Designing an antibody against a phage integrase domain

The target is a phage integrase N-terminal SAM-like domain-containing protein from Pseudomonadota.

Target sequence: MPQTPKPAPKLRDQLHAIIRTKHYSLRTEKTYWYWIRYFIRFHRLRHPRDMAEAEVAQFLTWLATHKNVAAATQNQTLNALVFLYKHVLQQPLQHIDGIARGAVP

Starting antibody Fv, with heavy and light chains each numbered sequentially: VH: QVQLVQSGAEVKKPGSSVKVSCKASGYTSTDYFIHWVRQAPGQGLEWMGEILLGNPNADYNQRFKGRVTITADESTSTAYMELSSLRSEDTAVYYCARTPIEKSPALRIWGQGTLVTVSS VL: DIVMTQTPLSLSVTPGQPASISCRSSQSFDEFFEYEYLHWYLQKPGQSPQLLIYEVSKRASGVPDRFSGSGSGTDFTLKISRVEAEDVGVYYCMQLQEKPHTFGQGTKLEIK

This is the structural model for those sequences.
């Protein structure tokens, strides 16, 4: 017997709840949400639970090679995505190979 | 300000191919998706596919699988749509439109359209 | 494919009067982001489509505030509070959420 599906919790709300539980700042939440959205848009709105290490590596490499972001920015992005996968999606990323790194001063 | 300028109108015979170009002019400083949308005479709009400039992979509407090829040349800021095995039903105006990757997905800037007429 | 159904398909309005266009999707969009990529376009006679409303209710740059969008789930509405002569054309809703991306059939707005 089919039922009207309940709305899934929104990804932003899930992120907010975990950030609050871990006592991270609102600035950290804003930064993480910025990079998580950017990652998903780069991958043409694929749901992040259907993506993994390869998609993360592609995005980080693109940031370094096309956007010329510094290594610190690339690390900030990686931290956001690791947080997403480990704590929000409960699908922790394993080893991520093939990342071209941003410039280091 | 960015404009999208498309190649000129074409008249083609059934069974042939057409390649329409879409060049960004003005300031273009970010990566973006180019979408292709067509409109048959007196009809609505139909999405054909998309490509991210700087990424060789395109996504296609399965209705055109095997007949449409979307490519891009990042160095000239130009995207291309090639439609093969043309039929009279492919007579339409073909538009390109762009979505910057850093902004909410929407077809924000449109080209002027390219009329392709397929007739024997 | 998600079917977008517009009503009415044709609308004739006296200048200064309101107009309302409905767009219904054949299924709900996945809302795991806080917004829906449901957009409205206006194609004036002889022109390319132009973005009018994005994300259900946000006006594109330069769009007058007499245009508003609303809705959620499967039901979406574009309203024009006071129709002007320059509003003539065909209005399309579009979903850019799931592939293939699809448009409504269009609603032709004319002045009486």
């Amino acid at each position: 017997m089919p039922q009207t599906p309940k709305p899934a919790p929104k990804l932003r709300d899930q992120l907010h709840a975990i950030i609050r539980t871990k006592h991270y700042s609102l600035r950290t939440e804003k930064t993480y949400w910025y990079w998580i959205r950017y990652f998903i848009r780069f991958h043409r709105l694929r749901h992040p639970r259907d993506m993994a290490e390869a998609e993360v590596a592609q995005f980080l490499t693109w940031l370094a090679t096309h956007k010329n972001v510094a290594a610190a920015t690339q690390n900030q992005t990686l931290n956001a995505l690791v947080f997403l996968y480990k704590h929000v999606l409960q699908q922790p990323l394993q080893h991520i190979d093939g990342i071209a790194r941003g410039a280091v001063p | 300000q960015v404009q999208l300028v498309q190649s000129g109108a074409e008249v083609k015979k059934p069974g042939s191919s057409v390649k329409v170009s879409c060049k960004a002019s003005g300031y273009t400083s970010t990566d973006y998706f180019i979408h292709w949308v067509r409109q048959a005479p007196g009809q609505g709009l139909e999405w054909m596919g998309e490509i991210l400039l700087g990424n060789p992979n395109a996504d296609y509407n399965q209705r055109f699988k095997g007949r449409v090829t979307i490519t891009a040349d990042e160095s000239t800021s130009t995207a291309y749509m090639e439609l093969s095995s043309l039929r009279s039903e492919d007579t339409a105006v073909y538009y390109c439109a762009r979505t910057p990757i850093e902004k909410s997905p929407a077809l924000r800037i449109w080209g002027q359209g390219t009329l392709v007429t397929v007739s024997s | 494919d998600i079917v977008m159904t517009q009503t009415p398909l044709s609308l004739s309005v006296t200048p200064g009067q309101p107009a309302s266009i409905s767009c219904r999707s054949s299924q709900s969009f996945d809302e795991f982001f806080e917004y829906e990529y449901l957009h409205w376009y206006l194609q004036k006679p002889g022109q390319s489509p132009q973005l009018l409303i994005y994300e259900v209710s946000k006006r594109a740059s330069g769009v007058p505030d007499r245009f508003s969008g609303s809705g959620s789930g499967t039901d979406f509405t574009l309203k024009i509070s006071r129709v002007e002569a320059e509003d003539v054309g065909v209005y399309y809703c579009m979903q850019l959420q799931e592939k293939p991306h699809t448009f409504g059939q269009g609603t032709k707005l004319e002045i009486k």

All structures and binding outcomes here are computational predictions, and none comes from an assay.

Q: What happens with D to F at heavy position 31 and N to Q at heavy position 57?

A: Predicted affinity falls sharply, so the starting design remains the current lead. There, heavy D31 rests against target W62, and heavy N57 makes a backbone hydrogen bond with target R44. The mutant cannot be placed reliably, so its contacts offer no explanation.

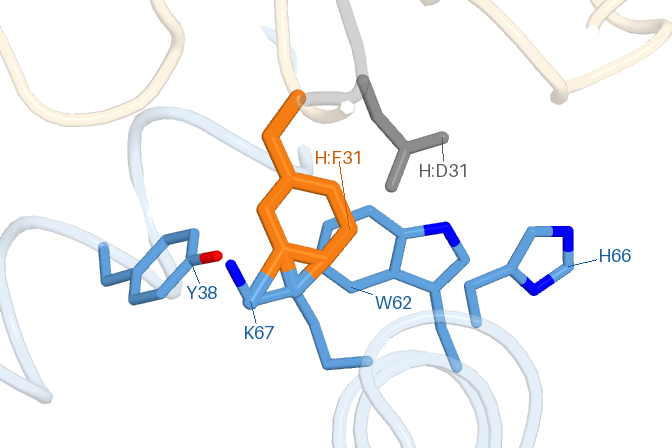
Heavy D to F at position 31, with the old side chain gray, the new one orange, and target Y38, W62, H66 and K67 blue. Only one of the repeated predictions is pictured each time, with dashes for its possible hydrogen bonds; only those that persist from model to model count as bonds in the text.

Q: What about D to W at heavy position 31 and K to W at heavy position 103?

A: This is expected to hurt badly. Heavy K103 only grazes target R41 beforehand, and the mutant's binding position is uncertain. Both mutants so far put a bulky aromatic at heavy 31, which may fit poorly beside target W62.

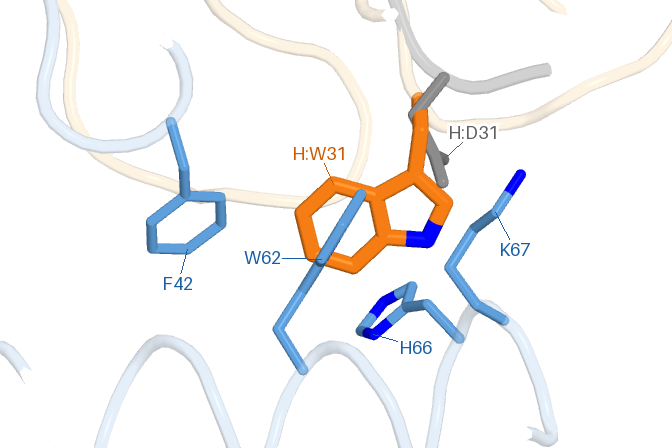
Heavy D to W at position 31, overlaid on the earlier pose, with target F42, W62, H66 and K67.

Q: How does the antibody fare with T to S at heavy position 30 and P to Y at heavy position 105?

A: Predicted affinity rises, and this mutant becomes the current lead. Neither residue at heavy 30 holds a lasting target contact. In CDR-H3, heavy P105 touches target L45, whereas tyrosine also reaches target R41. Heavy I101 and K103 gain backbone hydrogen bonds with that arginine. Tyrosine's broad ring and freer backbone may explain this, though the replacements are not tested separately.

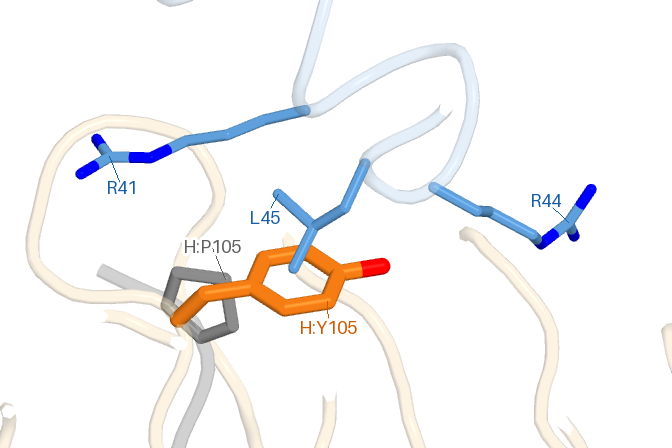
Heavy P to Y at position 105, with target R41, R44 and L45.

Q: What comes of E to N at light position 31 and K to S at light position 99?

A: The pair is predicted to be helpful and joins the current lead. Light E31 only brushes target K10, while asparagine makes a backbone hydrogen bond with it. Serine gives up light K99's contact with target R44, perhaps easing repulsion between positive charges. Light F32 gains packing against target L45 and R46, and light F33 against target L11, although heavy D59 loses its salt bridge to target R44.

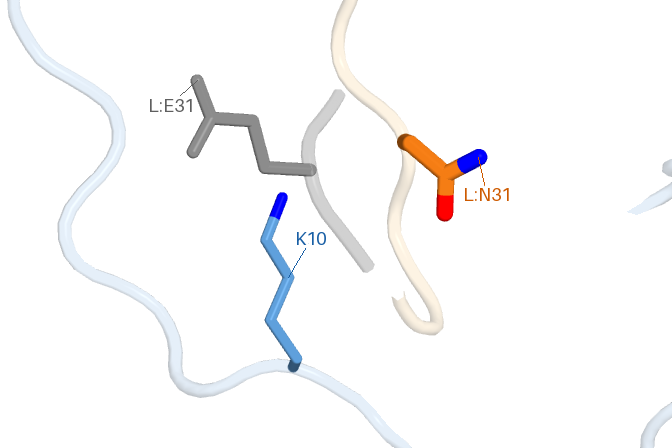
Light E to N at position 31, with target K10.

Q: What about F to E at light position 33 and E to D at light position 34?

A: Predicted affinity hardly moves, and the current lead stays. Light F33 lies against target L11, W33, R37, I40 and L45, a patch glutamate merely skims. Light 34 trades salt bridges to target R37 and R41 for contact with K10, near the like-charged D13. New contacts, including light Y35 with target R37, may compensate.

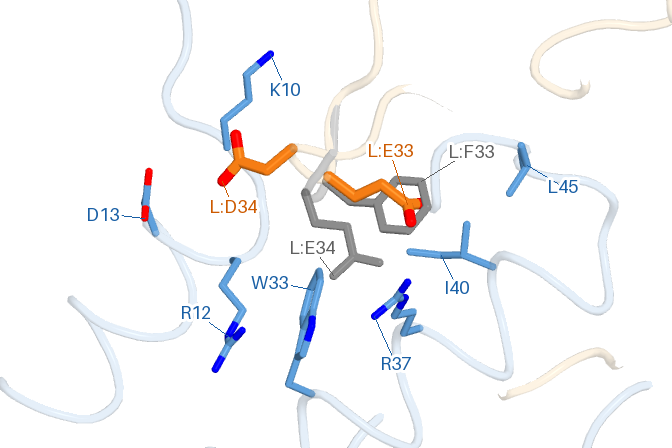
Light F to E at position 33 and E to D at 34, with target K10, R12, D13, W33, R37, I40 and L45.

Q: What if D to E at light position 30 accompanies E to D at light position 34?

A: This is predicted to be harmless but is not kept. Light 30 loses a marginal contact with target K10. The shorter acid at light 34 still touches target W33 but drops its salt bridges, suggesting they are dispensable.

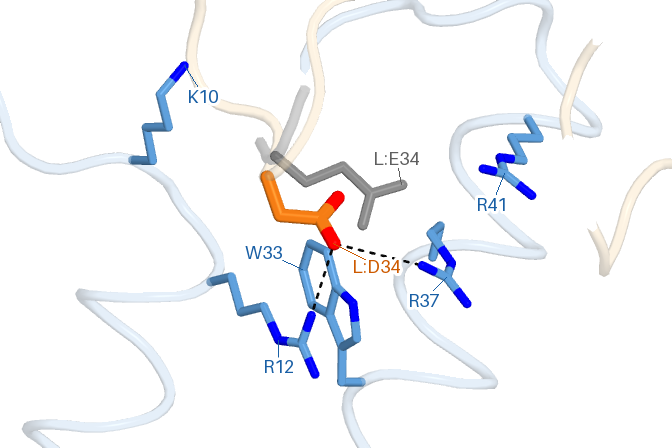
Light E to D at position 34, with target K10, R12, W33, R37 and R41.

Q: How about N to L at heavy position 55 with E to D at light position 34?

A: Expected binding is about the same, leaving the current lead in place. Heavy N55 scarcely reaches target F42 and Q58, while leucine settles against F42 and W62. Light 34 swaps its salt bridges for a backbone hydrogen bond with target K10. The added hydrophobic contact brings no evident net gain.

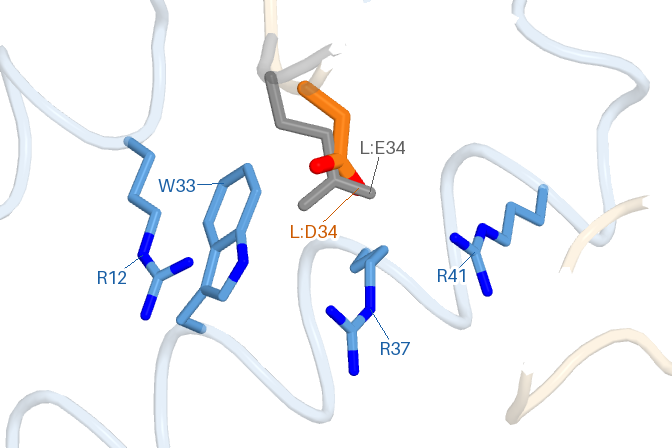
Light E to D at position 34, with target R12, W33, R37 and R41.

Q: What follows from E to F at heavy position 102 and Y to W at heavy position 105?

A: Predicted affinity holds level, and neither replacement is adopted. Heavy 102 exchanges a hydrogen bond to target Y38 and a salt bridge to K67 for aromatic packing against Y34 and Y38. Tryptophan at heavy 105 covers target R41 and L45 as tyrosine does, so either ring seems to serve.

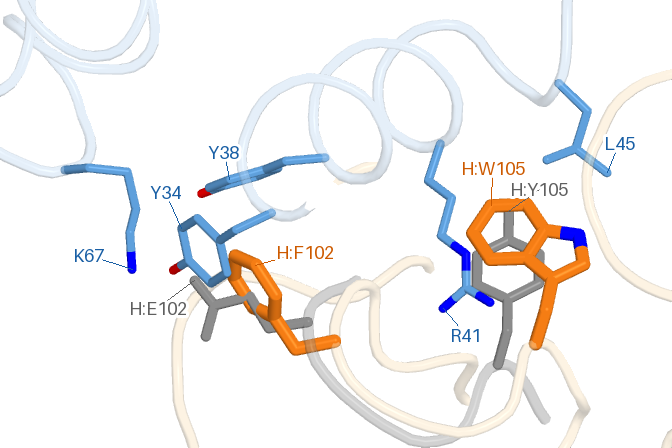
Heavy E to F at position 102 and Y to W at 105, with target Y34, Y38, R41, L45 and K67.

Q: What happens with L to A at heavy position 52 and Y to R at light position 37?

A: The pair is predicted to be very harmful and is dropped. In the current lead, heavy L52 meets target F42, while light Y37 hydrogen-bonds to target R41 and leans on L45. No dependable model of the mutant complex emerges. Alanine may be too small, or arginine repelled by target R41, but both ideas are conjecture.

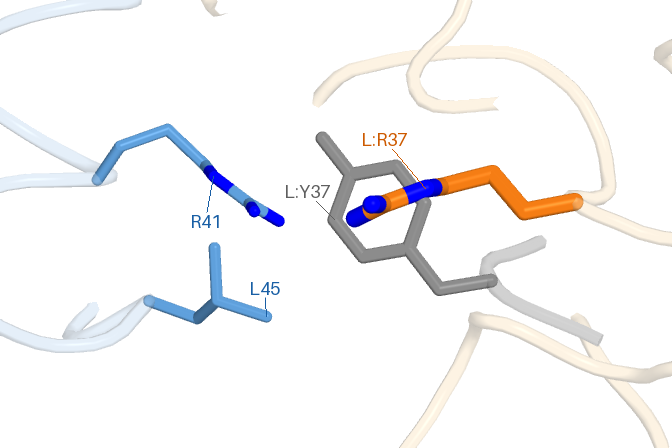
Light Y to R at position 37, with target R41 and L45.

Q: What about G to Q at heavy position 54 and F to Y at light position 33?

A: Predicted affinity falls, so the current lead stands. Glutamine touches target W62 but loses glycine's backbone hydrogen bond with target H66. Tyrosine keeps most of light F33's packing but loses target R37 and a backbone hydrogen bond with R12. Since glutamate at light 33 also loses that bond without evident cost, the glycine replacement may matter more.

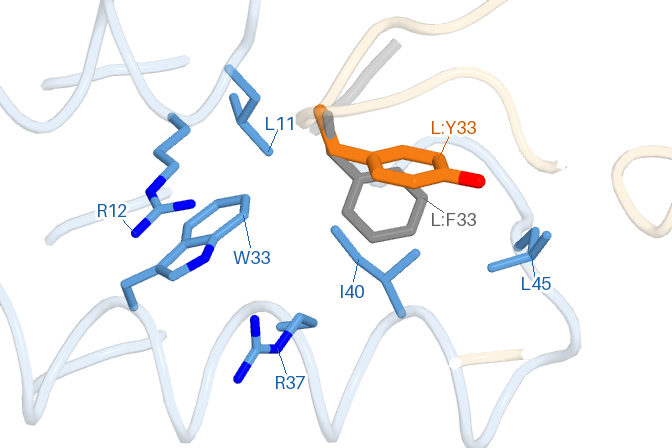
Light F to Y at position 33, with target L11, R12, W33, R37, I40 and L45.

Q: How does F to Y at heavy position 33 combine with F to E at light position 33?

A: The combination is predicted to be harmless, without displacing the current lead. Heavy 33 stays against target R44, and tyrosine adds hydrogen bonds to the backbone of target R41 and F42. These may offset reduced packing at light 33, now limited to target W33 and I40, and the loss of light E34's salt bridges.

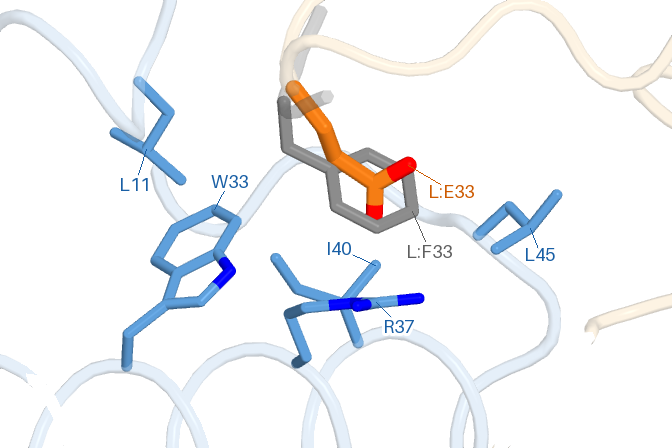
Light F to E at position 33, with target L11, W33, R37, I40 and L45.

Q: What if F to E at light position 33 comes with Y to I at light position 35?

A: Predicted affinity is essentially unchanged, and the current lead remains. Light 33 gives up close packing, and light 35 loses its hydrogen bond to target R12. Heavy L53 gains a backbone hydrogen bond with target W62, and light F32 gains packing against target L11, but the contacts do not fully explain such tolerance.

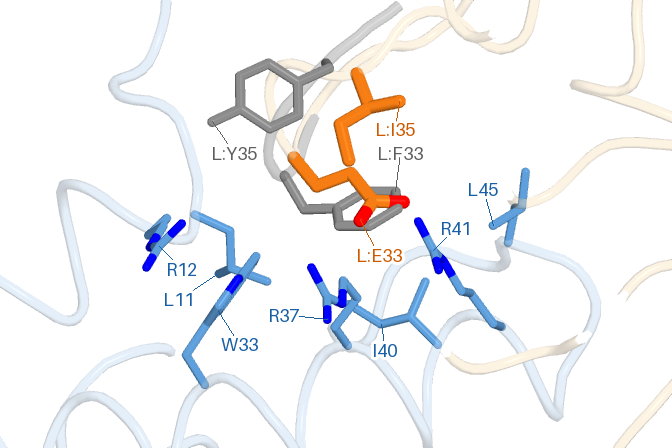
Light F to E at position 33 and Y to I at 35, with target L11, R12, W33, R37, I40, R41 and L45.

Q: What comes of I to Y at heavy position 101 and Y to N at heavy position 105?

A: A steep fall in predicted affinity rules this mutant out. Heavy 101 keeps its contact with target Y38 and its backbone bond with R41 but no longer packs against that arginine. Asparagine hardly reaches target R41 and L45, which heavy Y105 covers. Stripping the packing around target R41 is a plausible cause.

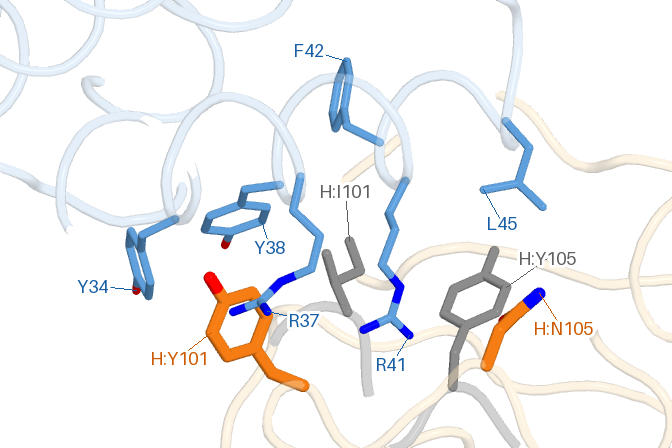
Heavy I to Y at position 101 and Y to N at 105, with target Y34, R37, Y38, R41, F42 and L45.

Q: How about L to F at heavy position 52 and D to R at light position 30?

A: This is expected to hurt and is not kept. Phenylalanine retains leucine's contact with target F42 and adds W62, while light 30 loses its faint contact with target K10. These changes do not explain the decline, though arginine may be unwelcome near that lysine.

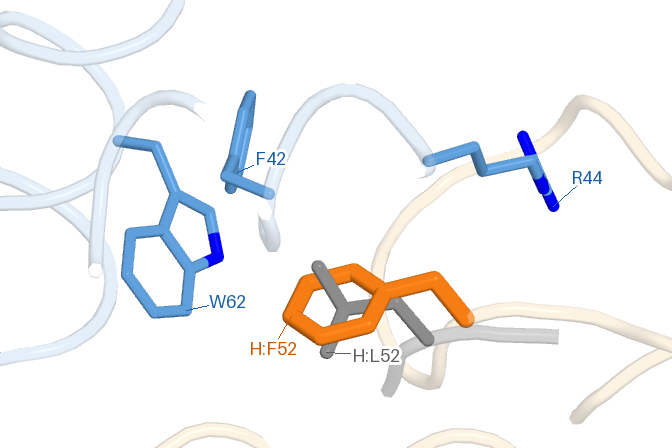
Heavy L to F at position 52, with target F42, R44 and W62.

Q: What happens with D to Q at heavy position 31 and Y to D at light position 37?

A: Predicted affinity falls far below the current lead's. Heavy D31 hydrogen-bonds to target Y38, touches W62 and forms a salt bridge with K67, whereas neutral glutamine holds no stable contact. Light 37 leaves target R41 and L45 for a salt bridge with R12. The antibody shifts, and heavy F33 and D59 lose their packing against target R44, suggesting that one or both original residues anchor it.

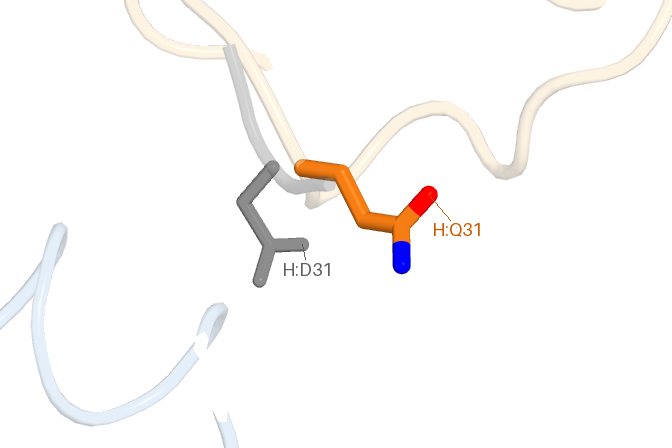
Heavy D to Q at position 31, with the old binder overlaid on the new pose and no target residue near enough to draw.

Q: What about E to R at heavy position 50 and I to L at heavy position 101?

A: The pair is predicted to be harmful, and the current lead stays. Heavy E50's salt bridge with target R44 gives way to neighboring positive charges. Leucine preserves heavy I101's contacts with target Y38 and R41, making charge reversal the likelier cause.

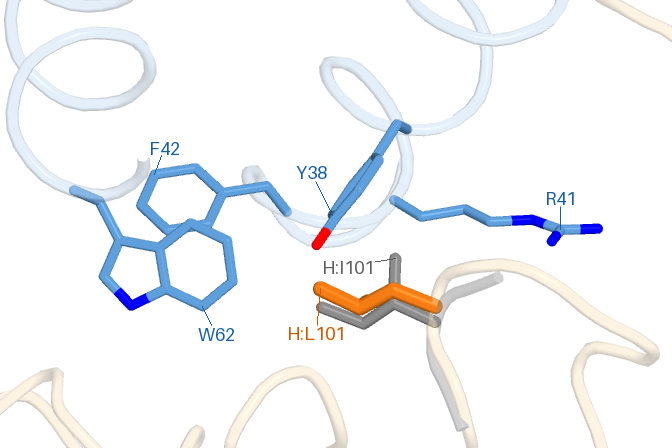
Heavy I to L at position 101, with target Y38, R41, F42 and W62.

The best design overall is the fourth mutant, carrying heavy S30 and Y105 with light N31 and S99. Its predicted binding is far better than the starting design's, with moderate confidence in the modelled interface.

Final sequence: VH: QVQLVQSGAEVKKPGSSVKVSCKASGYTSSDYFIHWVRQAPGQGLEWMGEILLGNPNADYNQRFKGRVTITADESTSTAYMELSSLRSEDTAVYYCARTPIEKSYALRIWGQGTLVTVSS VL: DIVMTQTPLSLSVTPGQPASISCRSSQSFDNFFEYEYLHWYLQKPGQSPQLLIYEVSKRASGVPDRFSGSGSGTDFTLKISRVEAEDVGVYYCMQLQESPHTFGQGTKLEIK

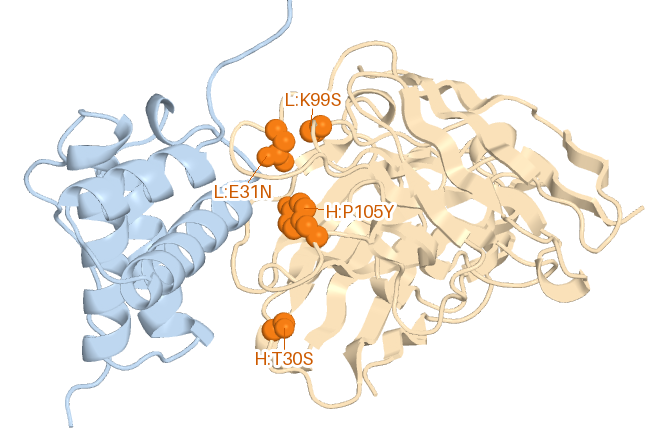
The whole final complex, with the target pale blue, the binder pale orange and side chains that differ from the start as orange spheres.

What does this target want? Replacements always come in pairs here, so individual preferences are inferences. The predictions favor surrounding target R41 and L45 with a large aromatic at heavy 105, an aliphatic residue at heavy 101 and tyrosine at light 37. They also favor acids at heavy 31 and 50, facing target K67 and R44, leucine at heavy 52 against target F42, glycine at heavy 54, and neutral polar residues at light 31 and 99. Light F32 makes broad contact but is never varied.

Light 33 to 35 and heavy 102 tolerate some substantial changes despite their contacts. The predictions argue against removing the acid at heavy 31, shrinking heavy 52 or 105, charging light 37, or placing a positive side chain beside target R44.